Side-chain swaps in a nanobody against a Bacillota ankyrin repeat protein

The starting design is a 125-residue nanobody (VHH) that meets its target, an ankyrin repeat protein from Bacillota, through the CDR2 and CDR3 loops. All structures and outcomes here are computed, and none has been confirmed by experiment.

Target sequence, possibly a single domain: MMFMNDTIKTINHKIQEMSFEDLRLICTKHSIDISDGNLNAILSLIKNNPSTIMFADYHPIIYIQILNKLDDNILNIFKPLIEKDYLMHDIKKLCKIN

Starting nanobody: QVQLVESGGGSVQAGGSLRLSCAASGSTSSILSVGWFRQAPGKEREGVAALYTKFDITYYANSVKGRFTVSLDNAKNTVYLQMNSLKPEDTALYYCAAGRRVSDKPLRPENYDYWGQGTQVTVSA

Backbone model:
Amino acid sequence: MMFMNDTIKTINHKIQEMSFEDLRLICTKHSIDISDGNLNAILSLIKNNPSTIMFADYHPIIYIQILNKLDDNILNIFKPLIEKDYLMHDIKKLCKIN
Amino acid sequence: QVQLVESGGGSVQAGGSLRLSCAASGSTSSILSVGWFRQAPGKEREGVAALYTKFDITYYANSVKGRFTVSLDNAKNTVYLQMNSLKPEDTALYYCAAGRRVSDKPLRPENYDYWGQGTQVTVSA
């Protein structure tokens, strides 16, 4: 089974390098304003298990984590970035030189 | 630009009801959140209720939960605040606000771009 091909490794690397400010700019681009504490919590969830935003079958995992660690309001406003692939699209643009 | 005009304020005895309206005009398709705020003399403006237009999700200050209901009529570009079981402490100038962003702090006035002039609500004991 191949868990880490070159493209997946590159995306994982960019997710690990994504700063708090990068995630805030992505949210701002999509007209979403999340407080610093809540956004840091979301960033940590993403970095701890990047597959939850990379693969649609795993999206429910981070949805449950956001609901449990934060609340349903945060989930409702952030979920569209993941569900509609906006977050991954913007992360891939950070890799655009490749 | 967006213009907001509130109406429906007035005087009522405690226990009564009022419905406030906020008519929006202009570039209303850019509006992602609407809120109702109030300011009593000598107090800071406080958030009362809010609605995310895209998600049909509502928020209320603890002091008004169960008594106030915010709603949106998209066909009329109008937001309502139904106020039931009114108390003297609800006496305030009520403002409608609209924002171009969705915030996790929807009752904070800093998160809103456009404001109406306000409509007075007075609740007598």
């Amino acid at each position: 089974m191949m868990f880490m091909n070159d493209t997946i490794k590159t995306i994982n690397h960019k997710i690990q390098e994504m700063s708090f400010e990068d995630l805030r700019l992505i949210c701002t681009k999509h007209s979403i304003d999340i407080s610093d504490g809540n956004l840091n919590a979301i960033l940590s969830l993403i970095k701890n298990n990047p597959s939850t935003i990379m693969f649609a079958d795993y999206h429910p995992i981070i949805y449950i984590q956001i609901l449990n660690k934060l609340d349903d309001n945060i989930l409702n406003i952030f979920k569209p970035l993941i569900e509609k692939d906006y977050l991954m699209h913007d992360i891939k643009k950070l890799c655009k030189i490749n | 630009q967006v213009q907001l005009v509130e109406s429906g304020g007035g005087s009522v005895q405690a226990g009564g009801s009022l419905r406030l309206s906020c008519a929006a005009s202009g570039s209303t398709s850019s509006i992602l959140s609407v809120g109702w705020f109030r300011q009593a003399p000598g107090k800071e403006r406080e958030g009362v209720a809010a609605l995310y237009t895209k998600f049909d999700i509502t928020y209320y200050a603890n002091s008004v939960k169960g008594r106030f209901t915010v709603s949106l009529d998209n066909a009329k570009n109008t937001v309502y605040l139904q106020m039931n079981s009114l108390k003297p402490e609800d006496t305030a100038l009520y403002y409608c606000a609209a924002g171009r962003r969705v915030s996790d702090k929807p009752l904070r006035p800093e998160n809103y771009d456009y404001w109406g002039q306000g409509t007075q609500v007075t609740v007598s004991a």

Numbering runs sequentially along each chain, not by an antibody scheme. The binder's CDR3 lies along a target loop spanning S31 to S35. Binder R101 rests against target T28 and S31 and hydrogen-bonds to the I32 backbone. Binder V102 pairs its backbone with target S31 and D33 and touches I77. Binder D104 pairs its backbone with target D33, lies against I34 and S35, and hydrogen-bonds to S35 and N38. In CDR2, Y52 hydrogen-bonds to target N73 and contacts I77, F55 sits on target P80, and I57 meets target N76.

Every swap is in the binder. Each variant is built on and compared with the template, the best design so far, which changes only when a variant ranks higher.

1. L32Y with Y59W brings a large predicted loss. In the template, L32 in CDR1 only grazes target S31, and Y59 in CDR2 has no consistent target contact. The variant cannot be placed reliably on the target. Both swaps add bulk and might disturb the binder's own loops, but the old contacts do not explain the result.

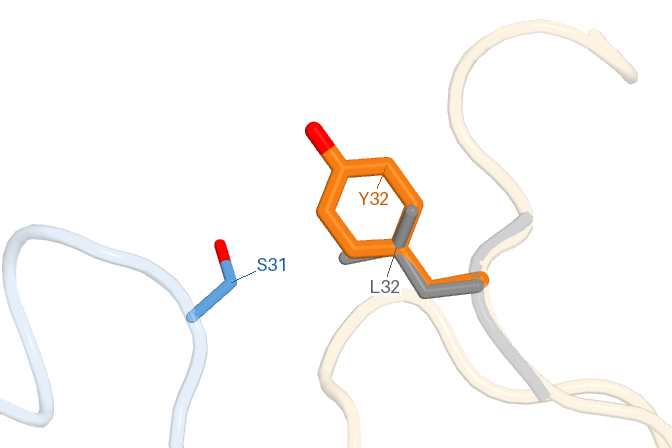
L32Y near target S31, overlaid on the template, with the old side chain gray, the new one orange and target residues blue. Dashes in these pictures mark polar contacts in a single prediction; some don't hold up in repeat predictions, and the text doesn't count them.

2. L32V with P106R ranks lower. L32 just reaches target S31, and P106 in CDR3 just reaches target N73, so little direct contact is at stake, yet the variant's position is uncertain. Proline restricts the backbone, and replacing it may loosen CDR3, though the shorter side chain at 32 could also be responsible.

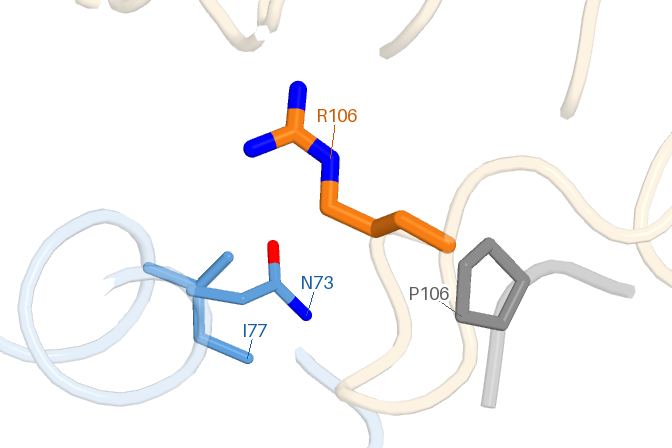
P106R with target N73 and I77.

3. S33T, R101F, K105R and N111T together are predicted to stabilize the complex. F101 gives up the arginine's hydrogen bond to the target I32 backbone but lies against T28, S31, I32 and D33, a stretch that a flat ring seems suited to cover. K105 only skimmed target S35, whereas R105 rests on it and forms a salt bridge with target D33. Binder position 33 stays clear of the target, and 111 still only brushes D33. The new contacts at 101 and 105 are plausible sources of the gain, but neither is isolated. All four swaps enter the template.

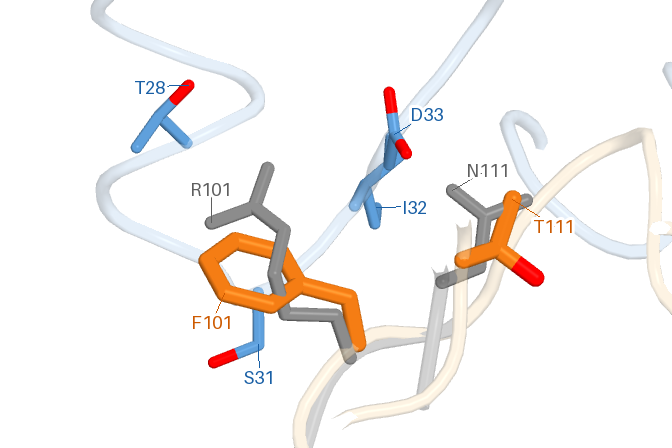
R101F and N111T with target T28, S31, I32 and D33.

4. L32R with D104Y ranks far lower. L32 is peripheral, but D104 holds a network of hydrogen bonds to target D33, S35 and N38, and in this template it also touches I74. No dependable binding arrangement emerges. A tyrosine ring probably fits poorly where a short carboxylate served, although the new charge at 32 may contribute.

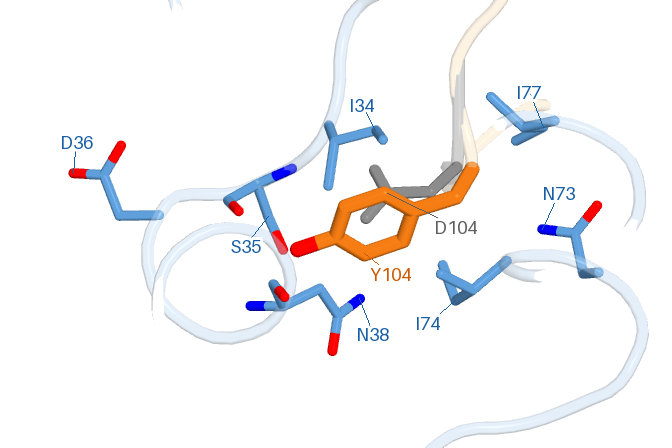
D104Y overlaid on the template, with target I34, S35, N38 and I74 among the residues shown.

5. Y59I with S103N gives a predicted loss. In the current template Y59 lies against target N73 and hydrogen-bonds to it, while S103 in CDR3 lightly touches target D33 and I77. The variant binds in a different orientation, with I59 on target I64 and N103 grazing target P60. Isoleucine has no side-chain group for hydrogen bonding, which may help explain the move.

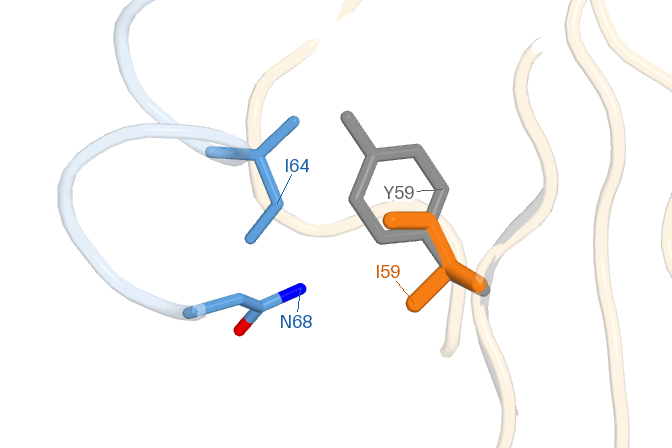
Y59I near target I64 and N68, with the earlier binder overlaid on the variant.

6. A large predicted loss follows R100H with D104E. R100 in CDR3 makes only a glancing contact with target S31, while D104 carries the bonds to target S35 and N38. The variant finds no well-defined position. Glutamate keeps the charge but reaches one carbon farther, so the site may depend on exact length. A role for H100 cannot be excluded.

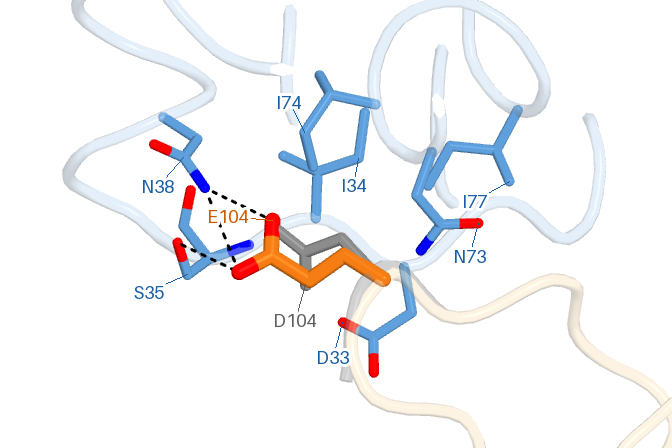
D104E with target D33, I34, S35, N38 and neighboring residues.

7. Y52N with G99S ranks higher. Y52 by now only rests against target I77, and N52 has no regular contact at all. Position 99 in CDR3 stays off the target as either glycine or serine, and binder D104 loses its contact with target I74. These contacts do not account for the gain, although serine might stiffen the base of CDR3. Both swaps are carried forward.

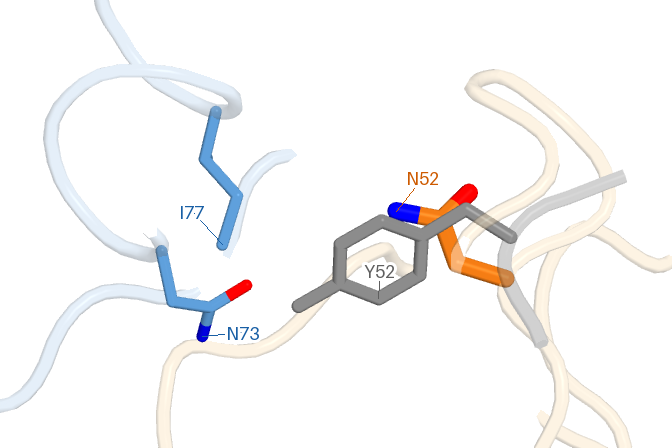
Y52N with target N73 and I77.

8. F55K, F101N, R105G and P106Q are predicted to destabilize the complex strongly. The F55 ring sat on target P80, whereas K55 only skims N76 and P80. N101 keeps target S31 and D33 but loses T28 and I32. G105 has no side chain for the D33 salt bridge or the S35 contact. Q106 adds a hydrogen bond to target N73, binder S103 adds one to the D33 backbone, and D104 regains I74, but these additions apparently cannot make up for the losses.

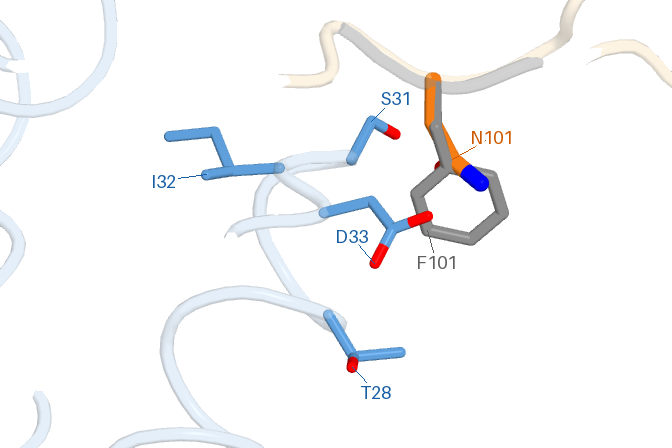
F101N with target T28, S31, I32 and D33.

9. D104T with R105E produces a large predicted loss. The swaps remove both the carboxylate beside target S35 and N38 and the arginine paired with target D33. The variant has no reliable placement, so its contacts cannot be read. If the loop stayed put, E105 would bring a negative charge toward D33 and would probably be repelled.

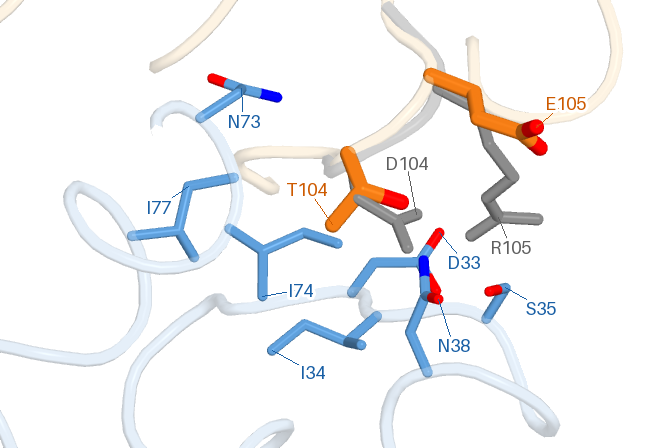
D104T and R105E overlaid on the template, with target D33, I34, S35 and N38 among the residues shown.

10. K54Q with P106I ranks lower. K54 in CDR2 hydrogen-bonds to the backbone of target H30 in this template, and the shorter, neutral Q54 makes no lasting contact. Neither proline nor isoleucine at 106 engages the target. Binder S103 gains a contact and a hydrogen bond with target D33, and D104 touches I74. The lost lysine bond or a more flexible CDR3 may outweigh those additions.

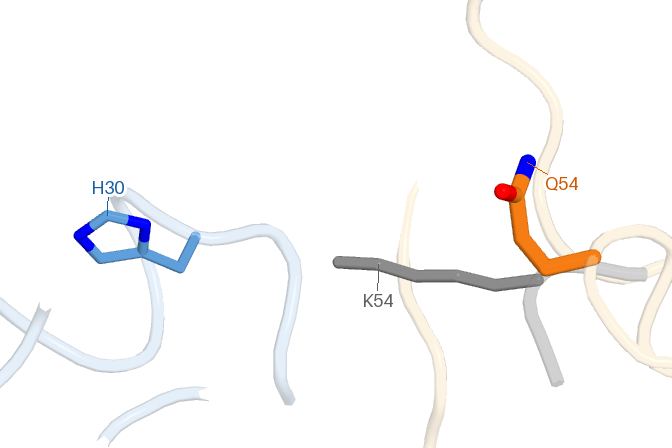
K54Q with target H30.

11. F55V with R105Y is predicted to destabilize the complex. V55 no longer reaches target P80. Y105 still lies against target S35 but, being neutral, cannot form the salt bridge with D33. Binder D104 picks up a backbone hydrogen bond to target N73. Either the missing ring contact or the missing charge pair could explain the drop.

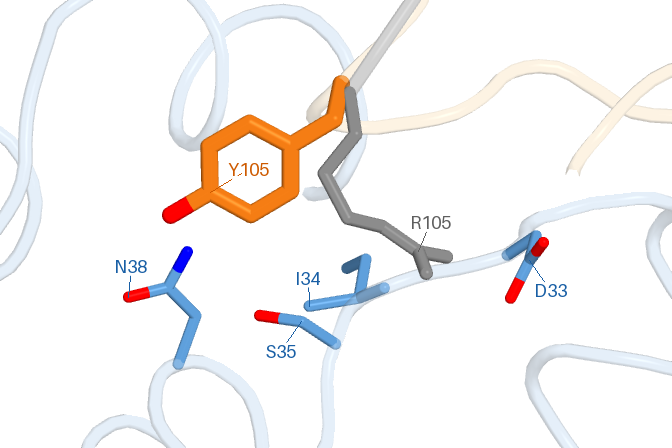
R105Y with target D33, I34, S35 and N38.

12. F55N with V102L yields a predicted gain. N55 gives up the contact with target P80. L102 keeps what valine had: backbone pairing with target S31 and D33, and a nonpolar contact with I77. The longer leucine may fit I77 better, though the contact pattern shows no difference. Both swaps join the template. Since the P80 contact proves dispensable here, the lost salt bridge becomes the likelier cause in variant 11.

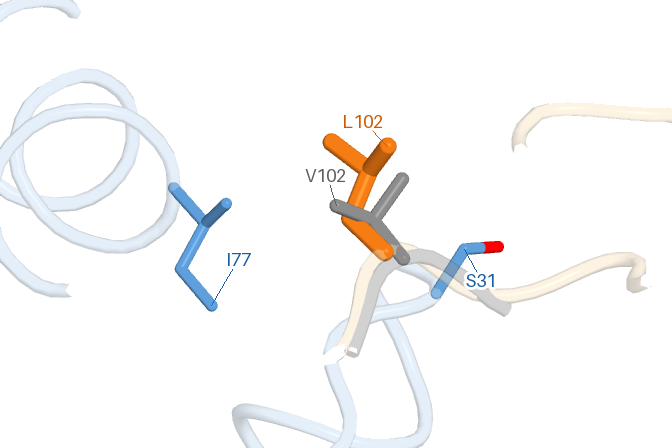
V102L with target S31 and I77.

13. D104Y with R105K ranks far below the template. D104 holds its usual network, and R105 now hydrogen-bonds to the target D33 backbone as well as forming the salt bridge. The variant does not settle into a trustworthy arrangement. Lysine retains the charge and was compatible with this site in the starting design, so suspicion falls mainly on Y104, which variant 4 also carried.

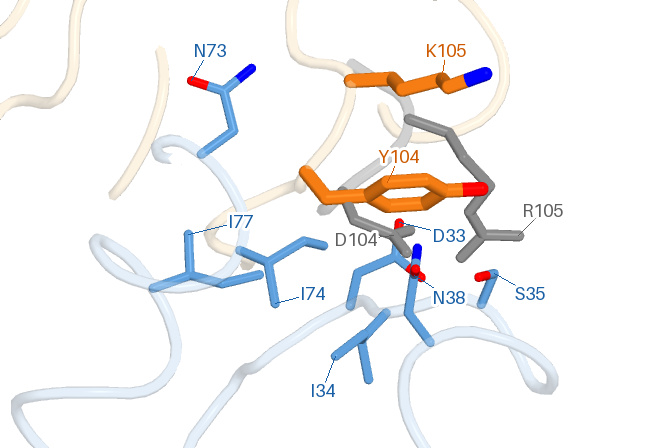
D104Y and R105K with target D33, I34, S35, N38 and neighboring residues.

14. For Y59E with D104G, the predicted loss is large. Y59 was bonded to target N73, and D104 to target S35 and N38. Glutamate removes the ring from the first site, while glycine empties the second and frees the backbone that pairs with target D33. With two attachment points altered, the binder's position is unresolved, and the effects cannot be separated.

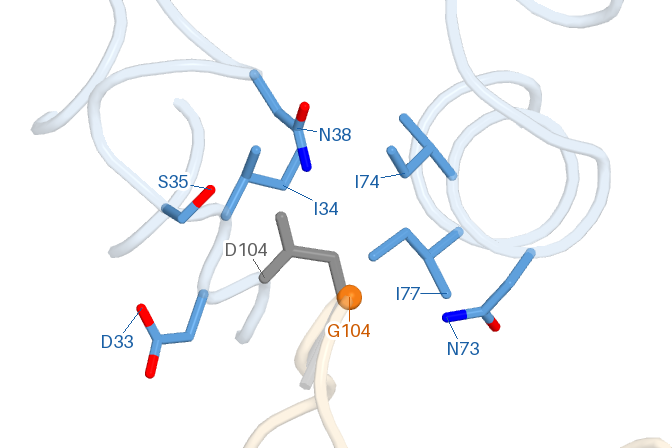
D104G overlaid on the template, with target D33, I34, S35 and N38 among the residues shown.

15. F101K with L102V ranks lower. K101 touches target S31 and D33 but loses the ring's contacts with T28 and I32. V102, a return to the starting residue, keeps the backbone pairing and the contact with target I77. A slender lysine seems to cover this surface less well than phenylalanine, although the reversal at 102 may share the cost.

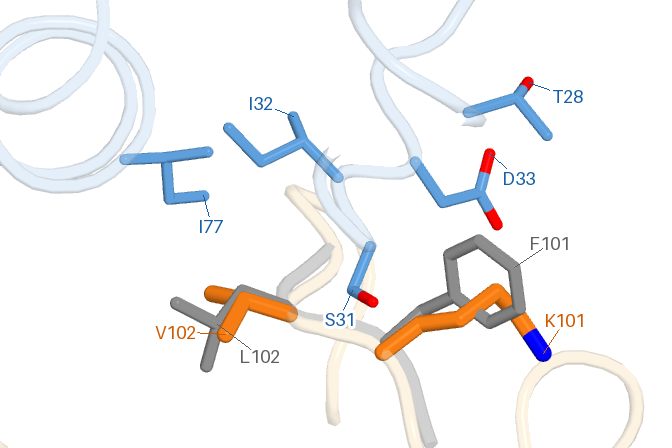
F101K and L102V with target T28, S31, I32, D33 and I77.

16. L32G, Y59R, D104N and P106N are predicted to destabilize the complex sharply. L32 and P106 had only faint contacts, with target S31 and N73 respectively, whereas Y59 and D104 both supplied hydrogen bonds. No credible binding arrangement remains. Asparagine matches aspartate in size but lacks its charge and accepts fewer hydrogen bonds. That may matter beside target S35 and N38, but the other swaps obscure the reading.

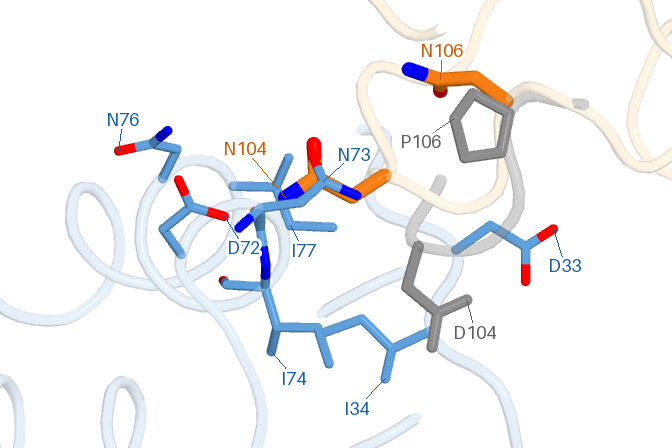
D104N and P106N overlaid on the template, with target D33, I34, N73 and I74 among the residues shown.

17. F101E with L102V ranks far lower. The ring that spanned target T28 to D33 is gone, and the variant cannot be positioned with confidence. It differs from variant 15 only at 101, so glutamate is predicted to be less favorable there than lysine. Repulsion from the nearby target D33 is a reasonable explanation.

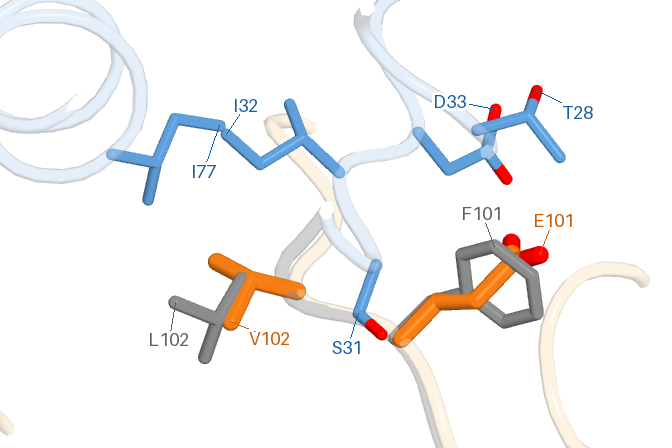
F101E and L102V overlaid on the template, with target T28, S31, I32, D33 and I77.

18. Y59H, D104L, P106Q and T111R give a large predicted loss. Y59 was bonded to target N73, while P106 and T111 only brushed target N73 and D33 respectively. Leucine at 104 could in principle suit target I34 and I74, but its side chain cannot hydrogen-bond to S35 or N38. The variant's placement is again uncertain, as in every variant that replaces D104.

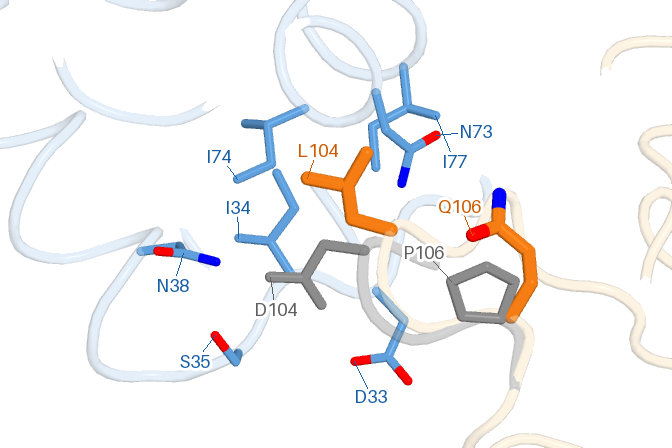
D104L and P106Q overlaid on the template, with target I34, S35, N38, N73 and I74 among the residues shown.

19. F101L with T111K ranks lower. L101 stays nonpolar but reaches only target S31 and D33, losing T28 and I32. K111 turns a faint contact with target D33 into a salt bridge, while R105 loses its own, so the charge pair moves and none is added. Binder S103 gains contact and a hydrogen bond with D33, and D104 gains a backbone bond to target N73 but no longer rests against S35. The smaller footprint at 101 and the rearrangement around D33 may both contribute.

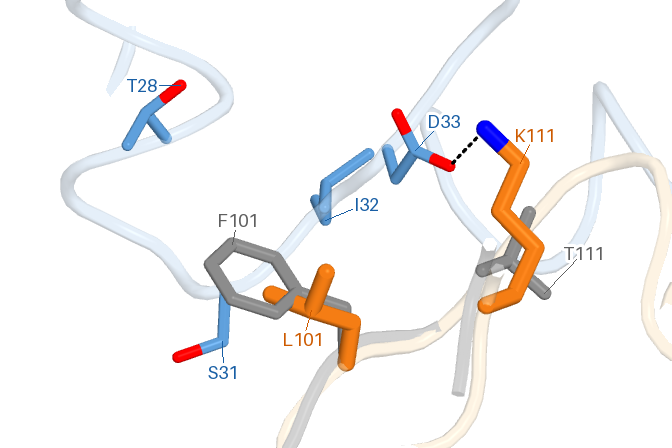
F101L and T111K with target T28, S31, I32 and D33.

The best design overall is variant 12, which carries S33T, Y52N, F55N, G99S, R101F, V102L, K105R and N111T. It ranks far above the starting design, and its interface is predicted with confidence.

Final nanobody: QVQLVESGGGSVQAGGSLRLSCAASGSTSSILTVGWFRQAPGKEREGVAALNTKNDITYYANSVKGRFTVSLDNAKNTVYLQMNSLKPEDTALYYCAASRFLSDRPLRPETYDYWGQGTQVTVSA

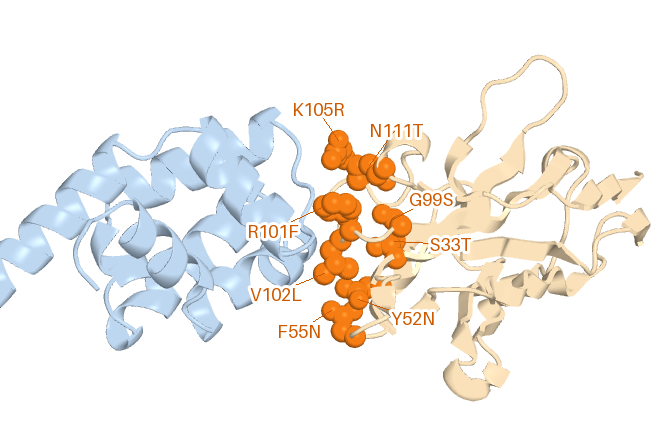
The whole final complex, with the target pale blue, the binder pale orange and the side chains that differ from the start as orange spheres.

The predictions favor a binder whose CDR3 residues 101 to 105 run along the target's S31 to S35 loop, held by backbone pairing from 102 and 104. They favor phenylalanine at 101, covering target T28, S31, I32 and D33, and a nonpolar side chain at 102 against target I77, with leucine in the best design. S103 adds hydrogen bonds to target D33 and N73. Aspartate is favored at 104, bonding to target S35 and N38 beside I34 and I74, and arginine at 105, pairing with target D33. In CDR2, Y59 on target N73 and I57 on target N76 complete the interface, while the aromatic rings at 52 and 55 appear dispensable.

The predictions argue most consistently against replacing D104, even with glutamate or asparagine, although it was never changed alone. They also disfavor negative charge at 101 or 105 near target D33, side chains at 101 that lose target T28 and I32, and giving up the R105 salt bridge. Variants that alter binder L32, K54, Y59 or P106 all rank lower too, but always with other swaps present, so keeping those residues is the cautious choice.